# Antibody Fv variants against a Streptomyces subtilisin inhibitor domain-containing protein

Target, the subtilisin inhibitor domain-containing protein: MKKVAHLALAALTTVSLVGLASPSADAATKWYCSGNLTKRCISHSGAKVTVKFSNTTSKSAKGQFGVTCAGPDGQDAKVLKDGTIPGYDTFSKSYTCPKGFRDHATGWQMSNGKVYRTPELKF

Starting Fv, with heavy (H:) and light (L:) chains each numbered sequentially: VH: QITLKESGPTLVKPTQTLTLTCTVSGFSLTKHDVNWIRQPPGKALEWLGVIWARGKKDYNAAFMSRLTITKDNSKNQVVLTMNNMDPVDTATYYCARTTYIHRSAIIDYWGQGTLVTVSS VL: DIQMTQSPSSLSASVGDRVTITCKASQDIVYFLAWYQQKPGKAPKLLIYDATSRYTGVPDRFSGSGYGTDFTFTISSLQPEDIATYFCQQYLGKPLTFGQGTKLEIK

A model of the two together, with the target as the first chain:
Amino acid sequence: MKKVAHLALAALTTVSLVGLASPSADAATKWYCSGNLTKRCISHSGAKVTVKFSNTTSKSAKGQFGVTCAGPDGQDAKVLKDGTIPGYDTFSKSYTCPKGFRDHATGWQMSNGKVYRTPELKF
Amino acid sequence: QITLKESGPTLVKPTQTLTLTCTVSGFSLTKHDVNWIRQPPGKALEWLGVIWARGKKDYNAAFMSRLTITKDNSKNQVVLTMNNMDPVDTATYYCARTTYIHRSAIIDYWGQGTLVTVSS
Amino acid sequence: DIQMTQSPSSLSASVGDRVTITCKASQDIVYFLAWYQQKPGKAPKLLIYDATSRYTGVPDRFSGSGYGTDFTFTISSLQPEDIATYFCQQYLGKPLTFGQGTKLEIK
Repeated sequence: MKKVAHLALAALTTVSLVGLASPSADAATKWYCSGNLTKRCISHSGAKVTVKFSNTTSKSAKGQFGVTCAGPDGQDAKVLKDGTIPGYDTFSKSYTCPKGFRDHATGWQMSNGKVYRTPELKF
Repeated sequence: QITLKESGPTLVKPTQTLTLTCTVSGFSLTKHDVNWIRQPPGKALEWLGVIWARGKKDYNAAFMSRLTITKDNSKNQVVLTMNNMDPVDTATYYCARTTYIHRSAIIDYWGQGTLVTVSS
Repeated sequence: DIQMTQSPSSLSASVGDRVTITCKASQDIVYFLAWYQQKPGKAPKLLIYDATSRYTGVPDRFSGSGYGTDFTFTISSLQPEDIATYFCQQYLGKPLTFGQGTKLEIK
């Protein structure tokens, strides 16, 4: 039985061809979600961001629901709903991030003194 | 290692123009915004304006007729110019940077400030 | 402009005490609020952002709470090195505006 030393001497200069596989304009909407009692999701198409807040409980969820767009010109925060999502119901709304505020976006819910967020959306 | 330092005159006569320079180190003016903020003696801090990383400017409406903010990215300098100074403009002047933390535009580092006195 | 009203303007407490400072906004600022510490002759330091989040390296005794218009900053167990002025700042709207500060002293 011969001893074989597996040394990974990785000086690999592998050239990635990822640049040739440009994203298709037909790509399906990709949602990024977090949370349990209120499921919080975010997606985008170009500069248009869509947030979706789903109440998974029987009790109404009261709060402010919004989106923040951020970029080299600062941040742009919008309250999209100030009110209640009934039990087992969903609130969804779109917002187009202004030019200069298109690096990141986050959906958020402010309820009972706590902030709950979607995952960060990178454009 | 991130620092901001205000420099310029400490005494200015009424009607004169104030010019302050903020020299920054440990970060790039092409990646961070810089604010000018002042504090009159015994009063709250007042935001004067910001120059964004891309060079856009935004001024507090209360000062915008007298206020100019410029920068030189290669010299790591941000310059505040405020015309027609008055004794009520006596304050400590700060420059401060904006960074983005969890998608919020937050002022995270301040200079030590420089006191500017406006009197005859 | 969004006015920030901070109270108290000064406070004296003993080492180990729980310290509470309040800040009220004239308009709903949701959670867009920061708290700063400034020691005499020094640059302000960021402690809390987004109303409740501790900045990197900030000790656990510092906390923030509140939303909308009413915000609270708490030091759970006061230490000698916490002698400073503390102030809030809103960043929902322009101009950015600040509370007038609370000067904290140790008995």

All structures and binding effects here are computed, not measured.

## The light-chain face and nearby heavy-chain loops

Trial 1. H:R54S/L:F32S/L:D50H leaves the predicted hold on the target looser than that of the starting Fv, which serves as the template. Beforehand, L:Phe32 rests against target Gln75 and Ala77, L:Asp50 forms a salt bridge with target Arg117, and H:Arg54 has no lasting contact. The variant cannot be placed reliably, so lost aromatic packing and charge pairing are only inferred causes.

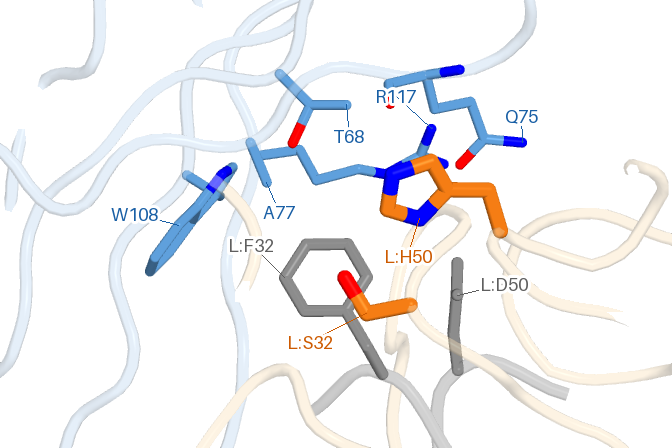
L:F32S/L:D50H near target Gln75, Ala77 and Arg117, with old side chains gray, new ones orange and target residues blue. Here and below, any dashes link polar atoms that lie close in one sampled model; the text follows the consensus of the predictions, so the two can differ.

Trial 2. Variant H:K56A/L:D50A/L:Y91L registers a computed loss in affinity. In the template, H:Lys56 grazes target Asp73, and the backbone of L:Tyr91 hydrogen-bonds to target Gln75. The new binding geometry is uncertain, but L:Ala50 cannot pair with target Arg117, which may contribute.

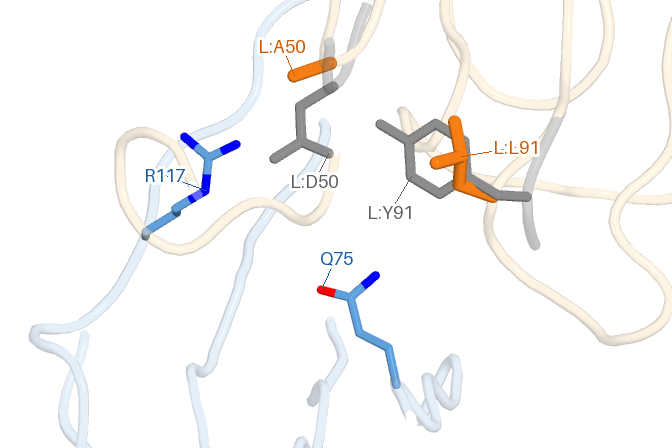
L:Y91L/L:D50A with target Gln75 and Arg117.

Trial 3. With the template as the baseline, L:Y31R/L:D50L lowers predicted affinity. L:Tyr31 normally covers a hydrophobic patch made of target Trp108, Met110 and Val115. No dependable complex emerges, though a charge on that patch and the removal of the salt bridge are both plausible costs.

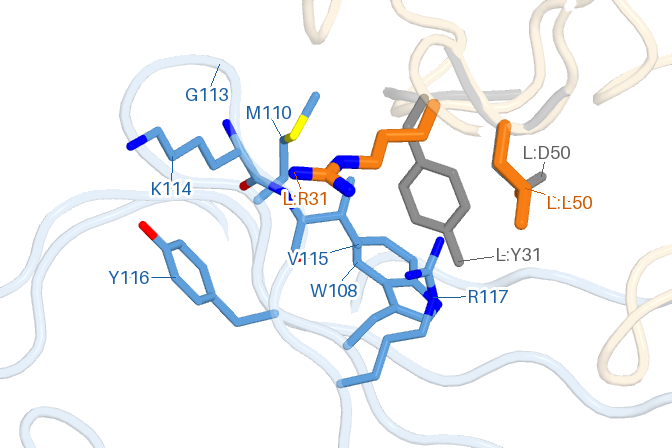
L:Y31R/L:D50L laid onto the template's pose, near target Trp108, Met110, Val115 and Arg117.

Trial 4. With H:R54V/H:S104A/L:Y91N in place, the binder is predicted to underperform the template. Before mutation, H:Ser104 only brushes target Gln75, and L:Tyr91 bonds to it through backbone atoms that asparagine also has. The variant's placement is unresolved, and the old contacts do not explain the loss.

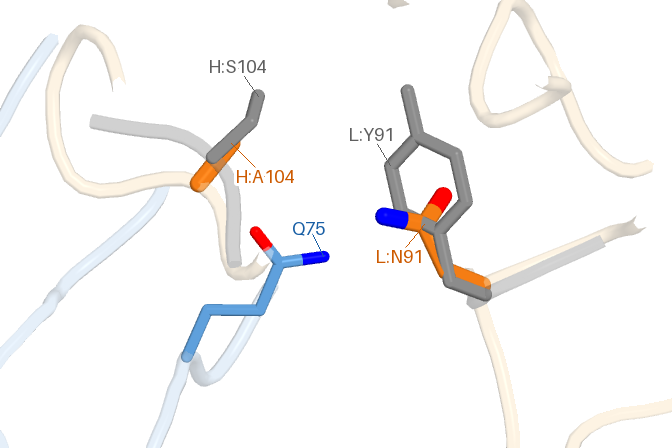
L:Y91N/H:S104A laid onto the template's pose, beside target Gln75.

Trial 5. The H:A53R/L:Y31F/L:Y91T variant shows better modelled binding and becomes the template. L:Phe31 covers the same hydrophobic patch as tyrosine, suggesting the hydroxyl is dispensable. L:Thr91 keeps the backbone bond to target Gln75, and H:Arg53, like the alanine before it, finds no stable partner. These unchanged contacts do not reveal which mutation helps.

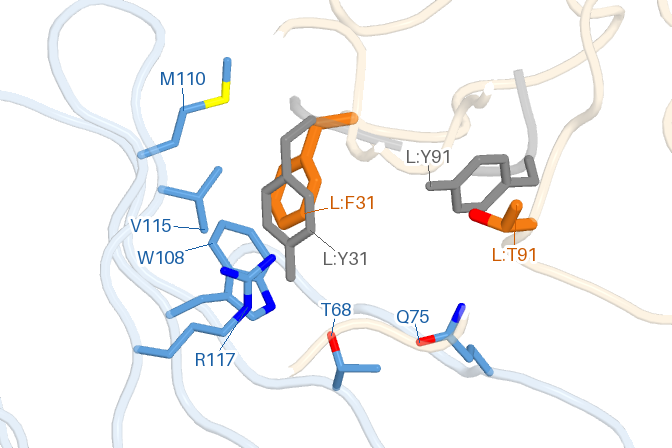
L:Y31F/L:Y91T with target Gln75, Trp108, Met110 and Val115.

Trial 6. L:T52S leaves the predicted hold about as it was, and is not carried forward. Both threonine and serine just skim target Gly113, so the methyl group seems to matter little.

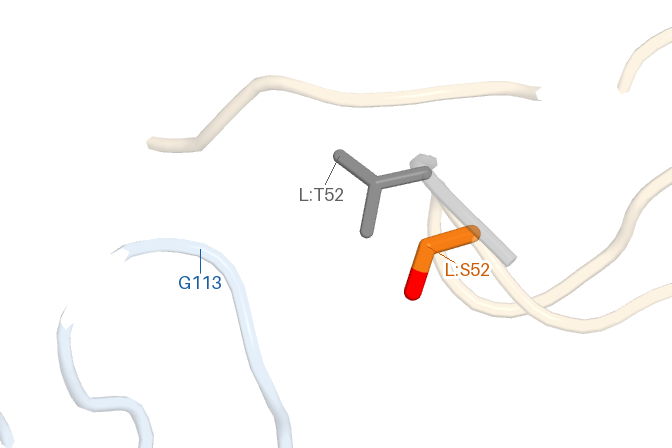
L:T52S beside target Gly113.

Trial 7. Variant L:V30R/L:T91S registers a large computed loss in affinity. In the template, L:Val30 sits against target Trp108, and L:Thr91 supplies the backbone bond. A long, charged arginine may fit poorly where a compact hydrophobe meets the indole, but the variant has no trustworthy pose and the serine could share the blame.

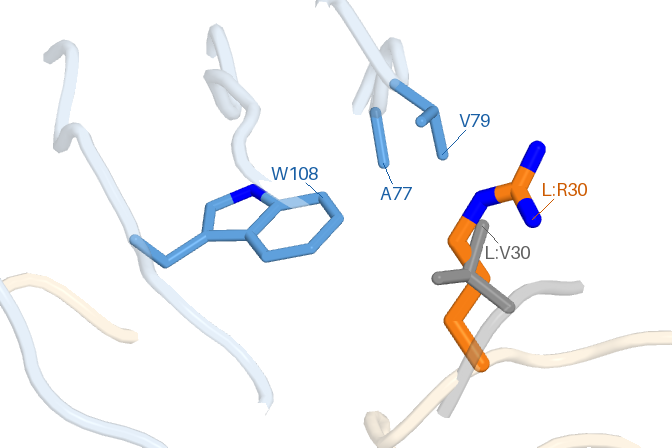
L:V30R with target Ala77, Val79 and Trp108.

Trial 8. Relative to the template, H:Y100F/L:F31H lowers expected affinity. H:Tyr100, which leans on target Ala70, loses its hydroxyl, while the ring facing the hydrophobic patch becomes a smaller, more polar imidazole. Either change could hurt, and the modelled complex is too uncertain to show new contacts.

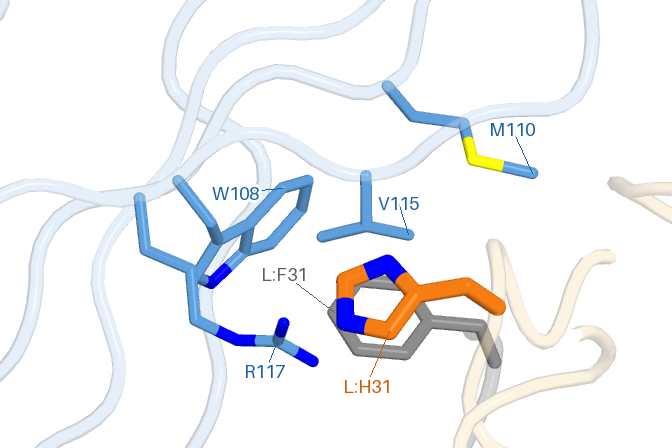
L:F31H with target Trp108, Met110 and Val115.

## CDR-H2, CDR-L3 and the target loop around Asp73

Trial 9. With H:R54Y/L:L92I/L:K94D in place, the binder is predicted to fall far short of the template. In this template, H:Arg54 forms a salt bridge with target Asp103, while L:Leu92 and L:Lys94 lightly touch target Ala77 and Asp73, respectively. No convincing pose results. Removing positive charges and adding a negative one may suit this acidic surface badly.

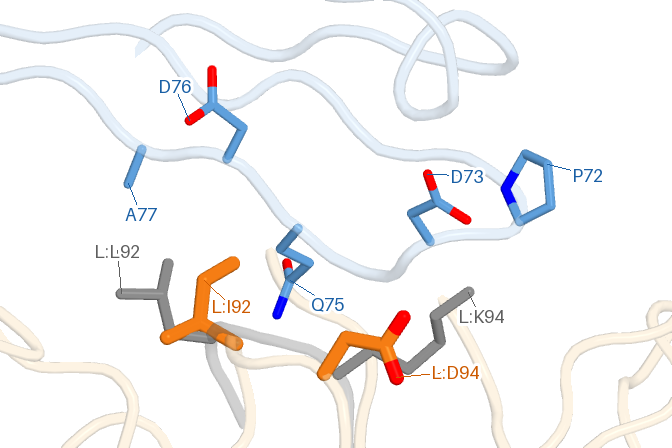
L:L92I/L:K94D laid onto the template's pose, near target Asp73, Asp76 and Ala77.

Trial 10. The H:W52R/L:K94D variant shows essentially unchanged predicted binding, so the template stays. H:Trp52 lies against target Pro72 and Gly74, whereas H:Arg52 meets Asp73, with which L:Asp94 keeps no steady contact. Elsewhere, H:Arg53 gains a hydrogen bond to the target Gly71 backbone, H:Tyr100 reaches target Gly74, and H:Arg103 reaches target Ala70. Gains and losses may cancel.

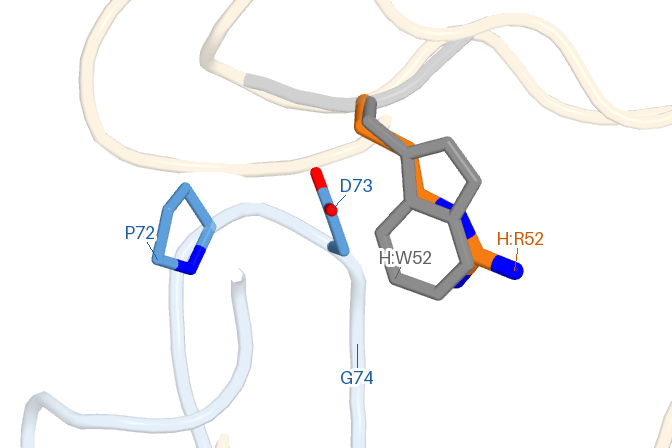
H:W52R near target Pro72, Asp73 and Gly74, with the old binder laid onto the new pose.

Trial 11. H:W52F/L:T91Y leaves the predicted hold much tighter, and the variant becomes the template. H:Phe52 settles against target Asp73 and Gly74, and the restored L:Tyr91 keeps the backbone bond. H:Arg53 now bonds to the target Gly71 backbone and touches Pro72, while H:Tyr100 reaches target Gly74. The smaller ring at H:52 may let the loops seat more closely. However, some of these contacts also arise in trial 10 without a net gain, and L:Tyr91 may contribute too.

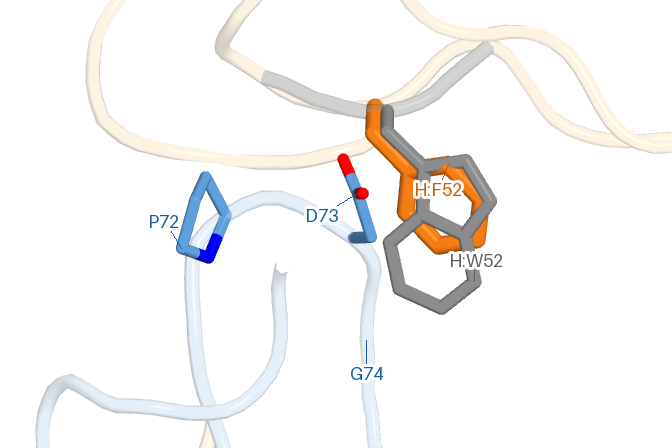
H:W52F near target Pro72, Asp73 and Gly74, with the old binder laid onto the new pose.

## CDR-L1, the heavy-chain loops and the contacts at target Gln75

Trial 12. Variant L:F31M registers a computed loss in affinity. Methionine still touches target Trp108, Met110 and Val115, so the partners are the same. The likely difference is shape: a flat, rigid ring may cover this patch better than a flexible chain of similar hydrophobicity.

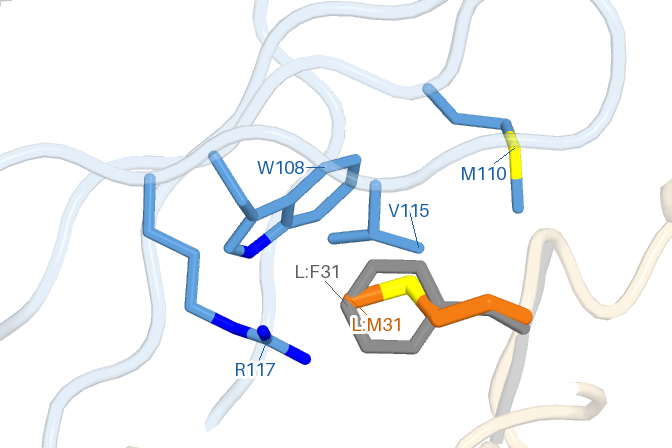
L:F31M with target Trp108, Met110 and Val115.

Trial 13. Against the template, H:R53E/H:R103Y sharply lowers predicted affinity. H:Glu53 loses the arginine's contacts with target Gly71 and Pro72 and its salt bridge to target Asp103, which may now repel it. H:Tyr103 keeps most of its predecessor's contacts, but leaves target Thr68 and trades a salt bridge with target Glu120 for a hydrogen bond and packing. H:Phe52 picks up target Pro72, and H:Tyr100 lets go of target Ala70. The charge reversal looks the likelier cause, though it is not tested alone.

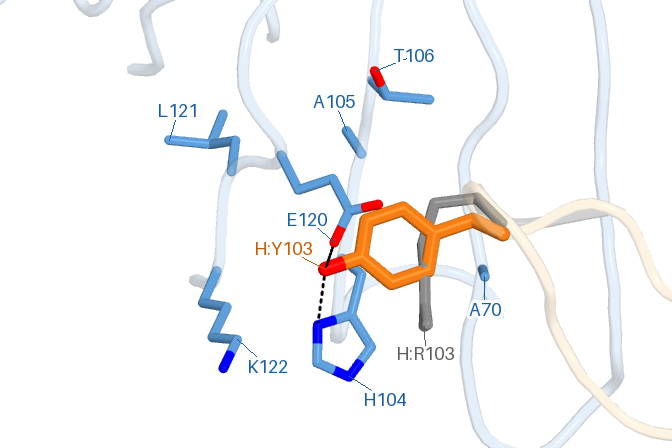
H:R103Y with target Ala70, His104, Thr106 and Glu120.

Trial 14. With H:K56L/H:A105H/L:Y91W in place, the modelled binder underperforms the template by a wide margin. H:Leu56 touches target Pro72 instead of pairing with Asp73. H:His105 still meets target Gln75 but loses the backbone bond to it, while L:Trp91 keeps its own and adds packing. The pose shifts, bringing L:Thr52 to target Gly113 and L:Tyr67 to target Gln64, but pulling H:Phe52 off target Asp73 and Gly74 and breaking the bond from H:Arg53 to target Gly71. Added bulk and the missing charge may together unseat CDR-H2.

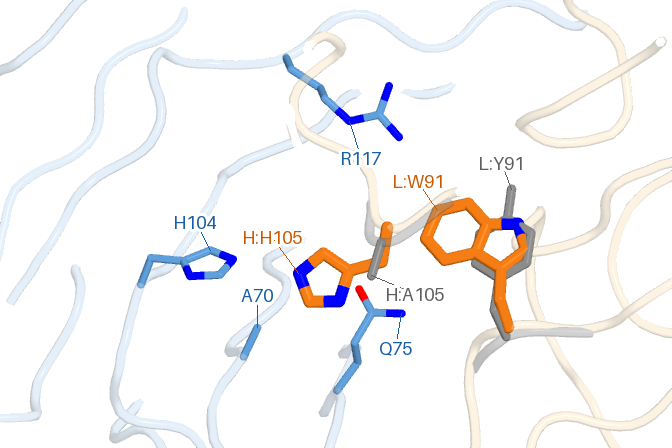
H:A105H/L:Y91W near target Ala70, Gln75 and His104, with the old binder laid onto the new pose.

Trial 15. The L:V30I variant shows poorer predicted binding. Valine fits against target Gln64, Trp108 and Met110, whereas isoleucine meets Val79 and Trp108. L:Phe32 also loses target Trp108. An unfavorable approach between L:Asp28 and target Asp82 disappears, but this apparently does not repay the packing disturbed by one extra carbon.

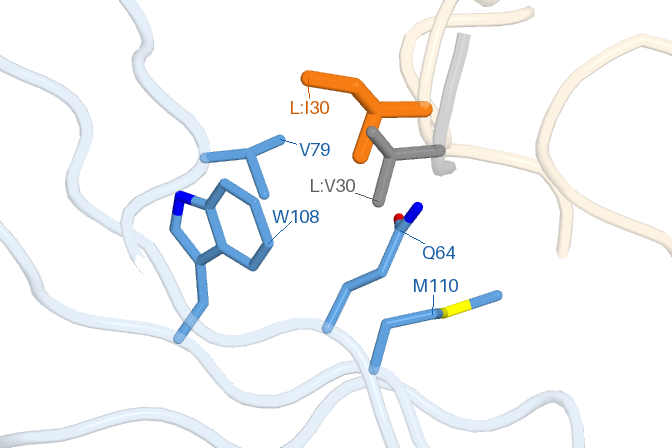
L:V30I with target Gln64, Val79, Trp108 and Met110.

Trial 16. H:R53N/L:Y91D leaves the expected hold much looser. Asparagine lacks the reach and charge with which H:Arg53 engages target Gly71, Pro72 and Asp103, and aspartate replaces a ring with a charge near target Gln75. With no reliable model of the complex, both remain possible causes.

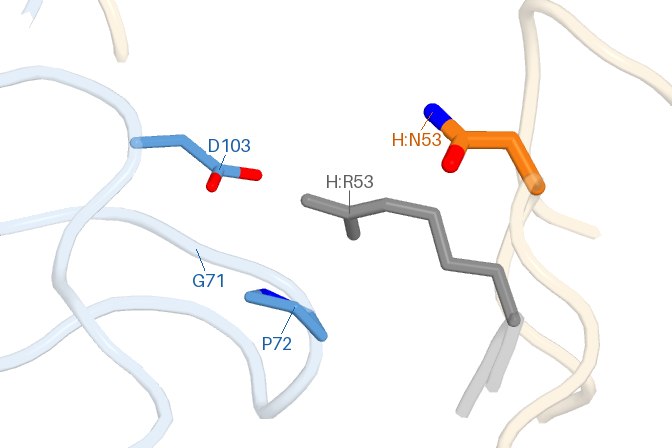
H:R53N with target Gly71, Pro72 and Asp103.

Trial 17. Variant H:R103A registers a computed gain in affinity and becomes the template. The arginine lies along target Thr68, Ala70, His104, Ala105 and Thr106, hydrogen-bonding to His104 and forming a salt bridge with Glu120. Alanine keeps only Thr68, so the contacts do not explain the gain. Perhaps desolvating and immobilizing the arginine costs more than its interactions return.

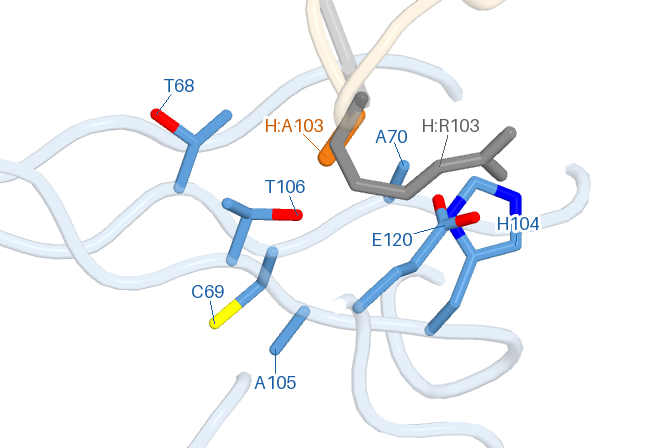
H:R103A with target Thr68, Ala70, His104 and Glu120.

## The whole interface

The best design carries H:W52F/H:A53R/H:R103A/L:Y31F and is predicted to bind far better than the starting Fv, with a confidently modelled interface.

Its sequence: VH: QITLKESGPTLVKPTQTLTLTCTVSGFSLTKHDVNWIRQPPGKALEWLGVIFRRGKKDYNAAFMSRLTITKDNSKNQVVLTMNNMDPVDTATYYCARTTYIHASAIIDYWGQGTLVTVSS VL: DIQMTQSPSSLSASVGDRVTITCKASQDIVFFLAWYQQKPGKAPKLLIYDATSRYTGVPDRFSGSGYGTDFTFTISSLQPEDIATYFCQQYLGKPLTFGQGTKLEIK

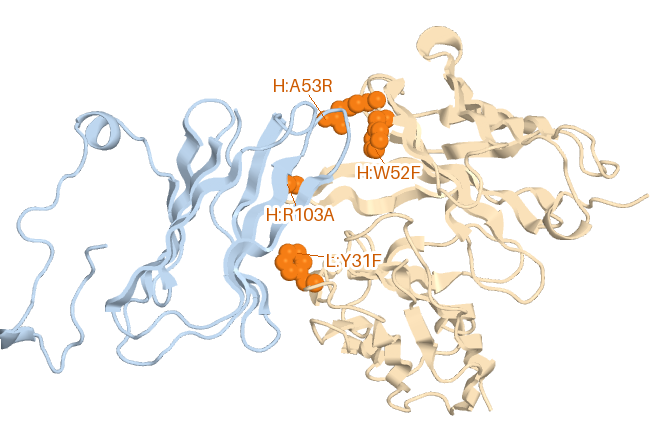
The final complex, with the target pale blue, the binder pale orange and side chains that differ from the start as orange spheres.

On the light chain, the predictions favor closely fitted hydrophobic side chains against target Trp108 and Met110: valine over isoleucine at L:30, and phenylalanine over methionine at L:31. The best design also keeps L:Phe32 against target Gln75, Ala77 and Trp108, and L:Asp50 paired with target Arg117. Every variant lacking that aspartate fares worse, though each carries other mutations.

On the heavy chain, they favor phenylalanine at H:52 and tyrosine at H:100 beside target Gly74, with positive H:Arg53 and H:Lys56 facing target Asp103 and Asp73. Target Gln75 takes backbone hydrogen bonds from H:Ala105 and L:Tyr91. These preferences rest on combined mutations, whereas alanine over arginine at H:103 is isolated and shows that more contacts need not mean better predicted binding.

The predictions argue against charged or polar side chains on the hydrophobic patch, stripping positive charge from CDR-H2, and crowding target Gln75 with larger rings.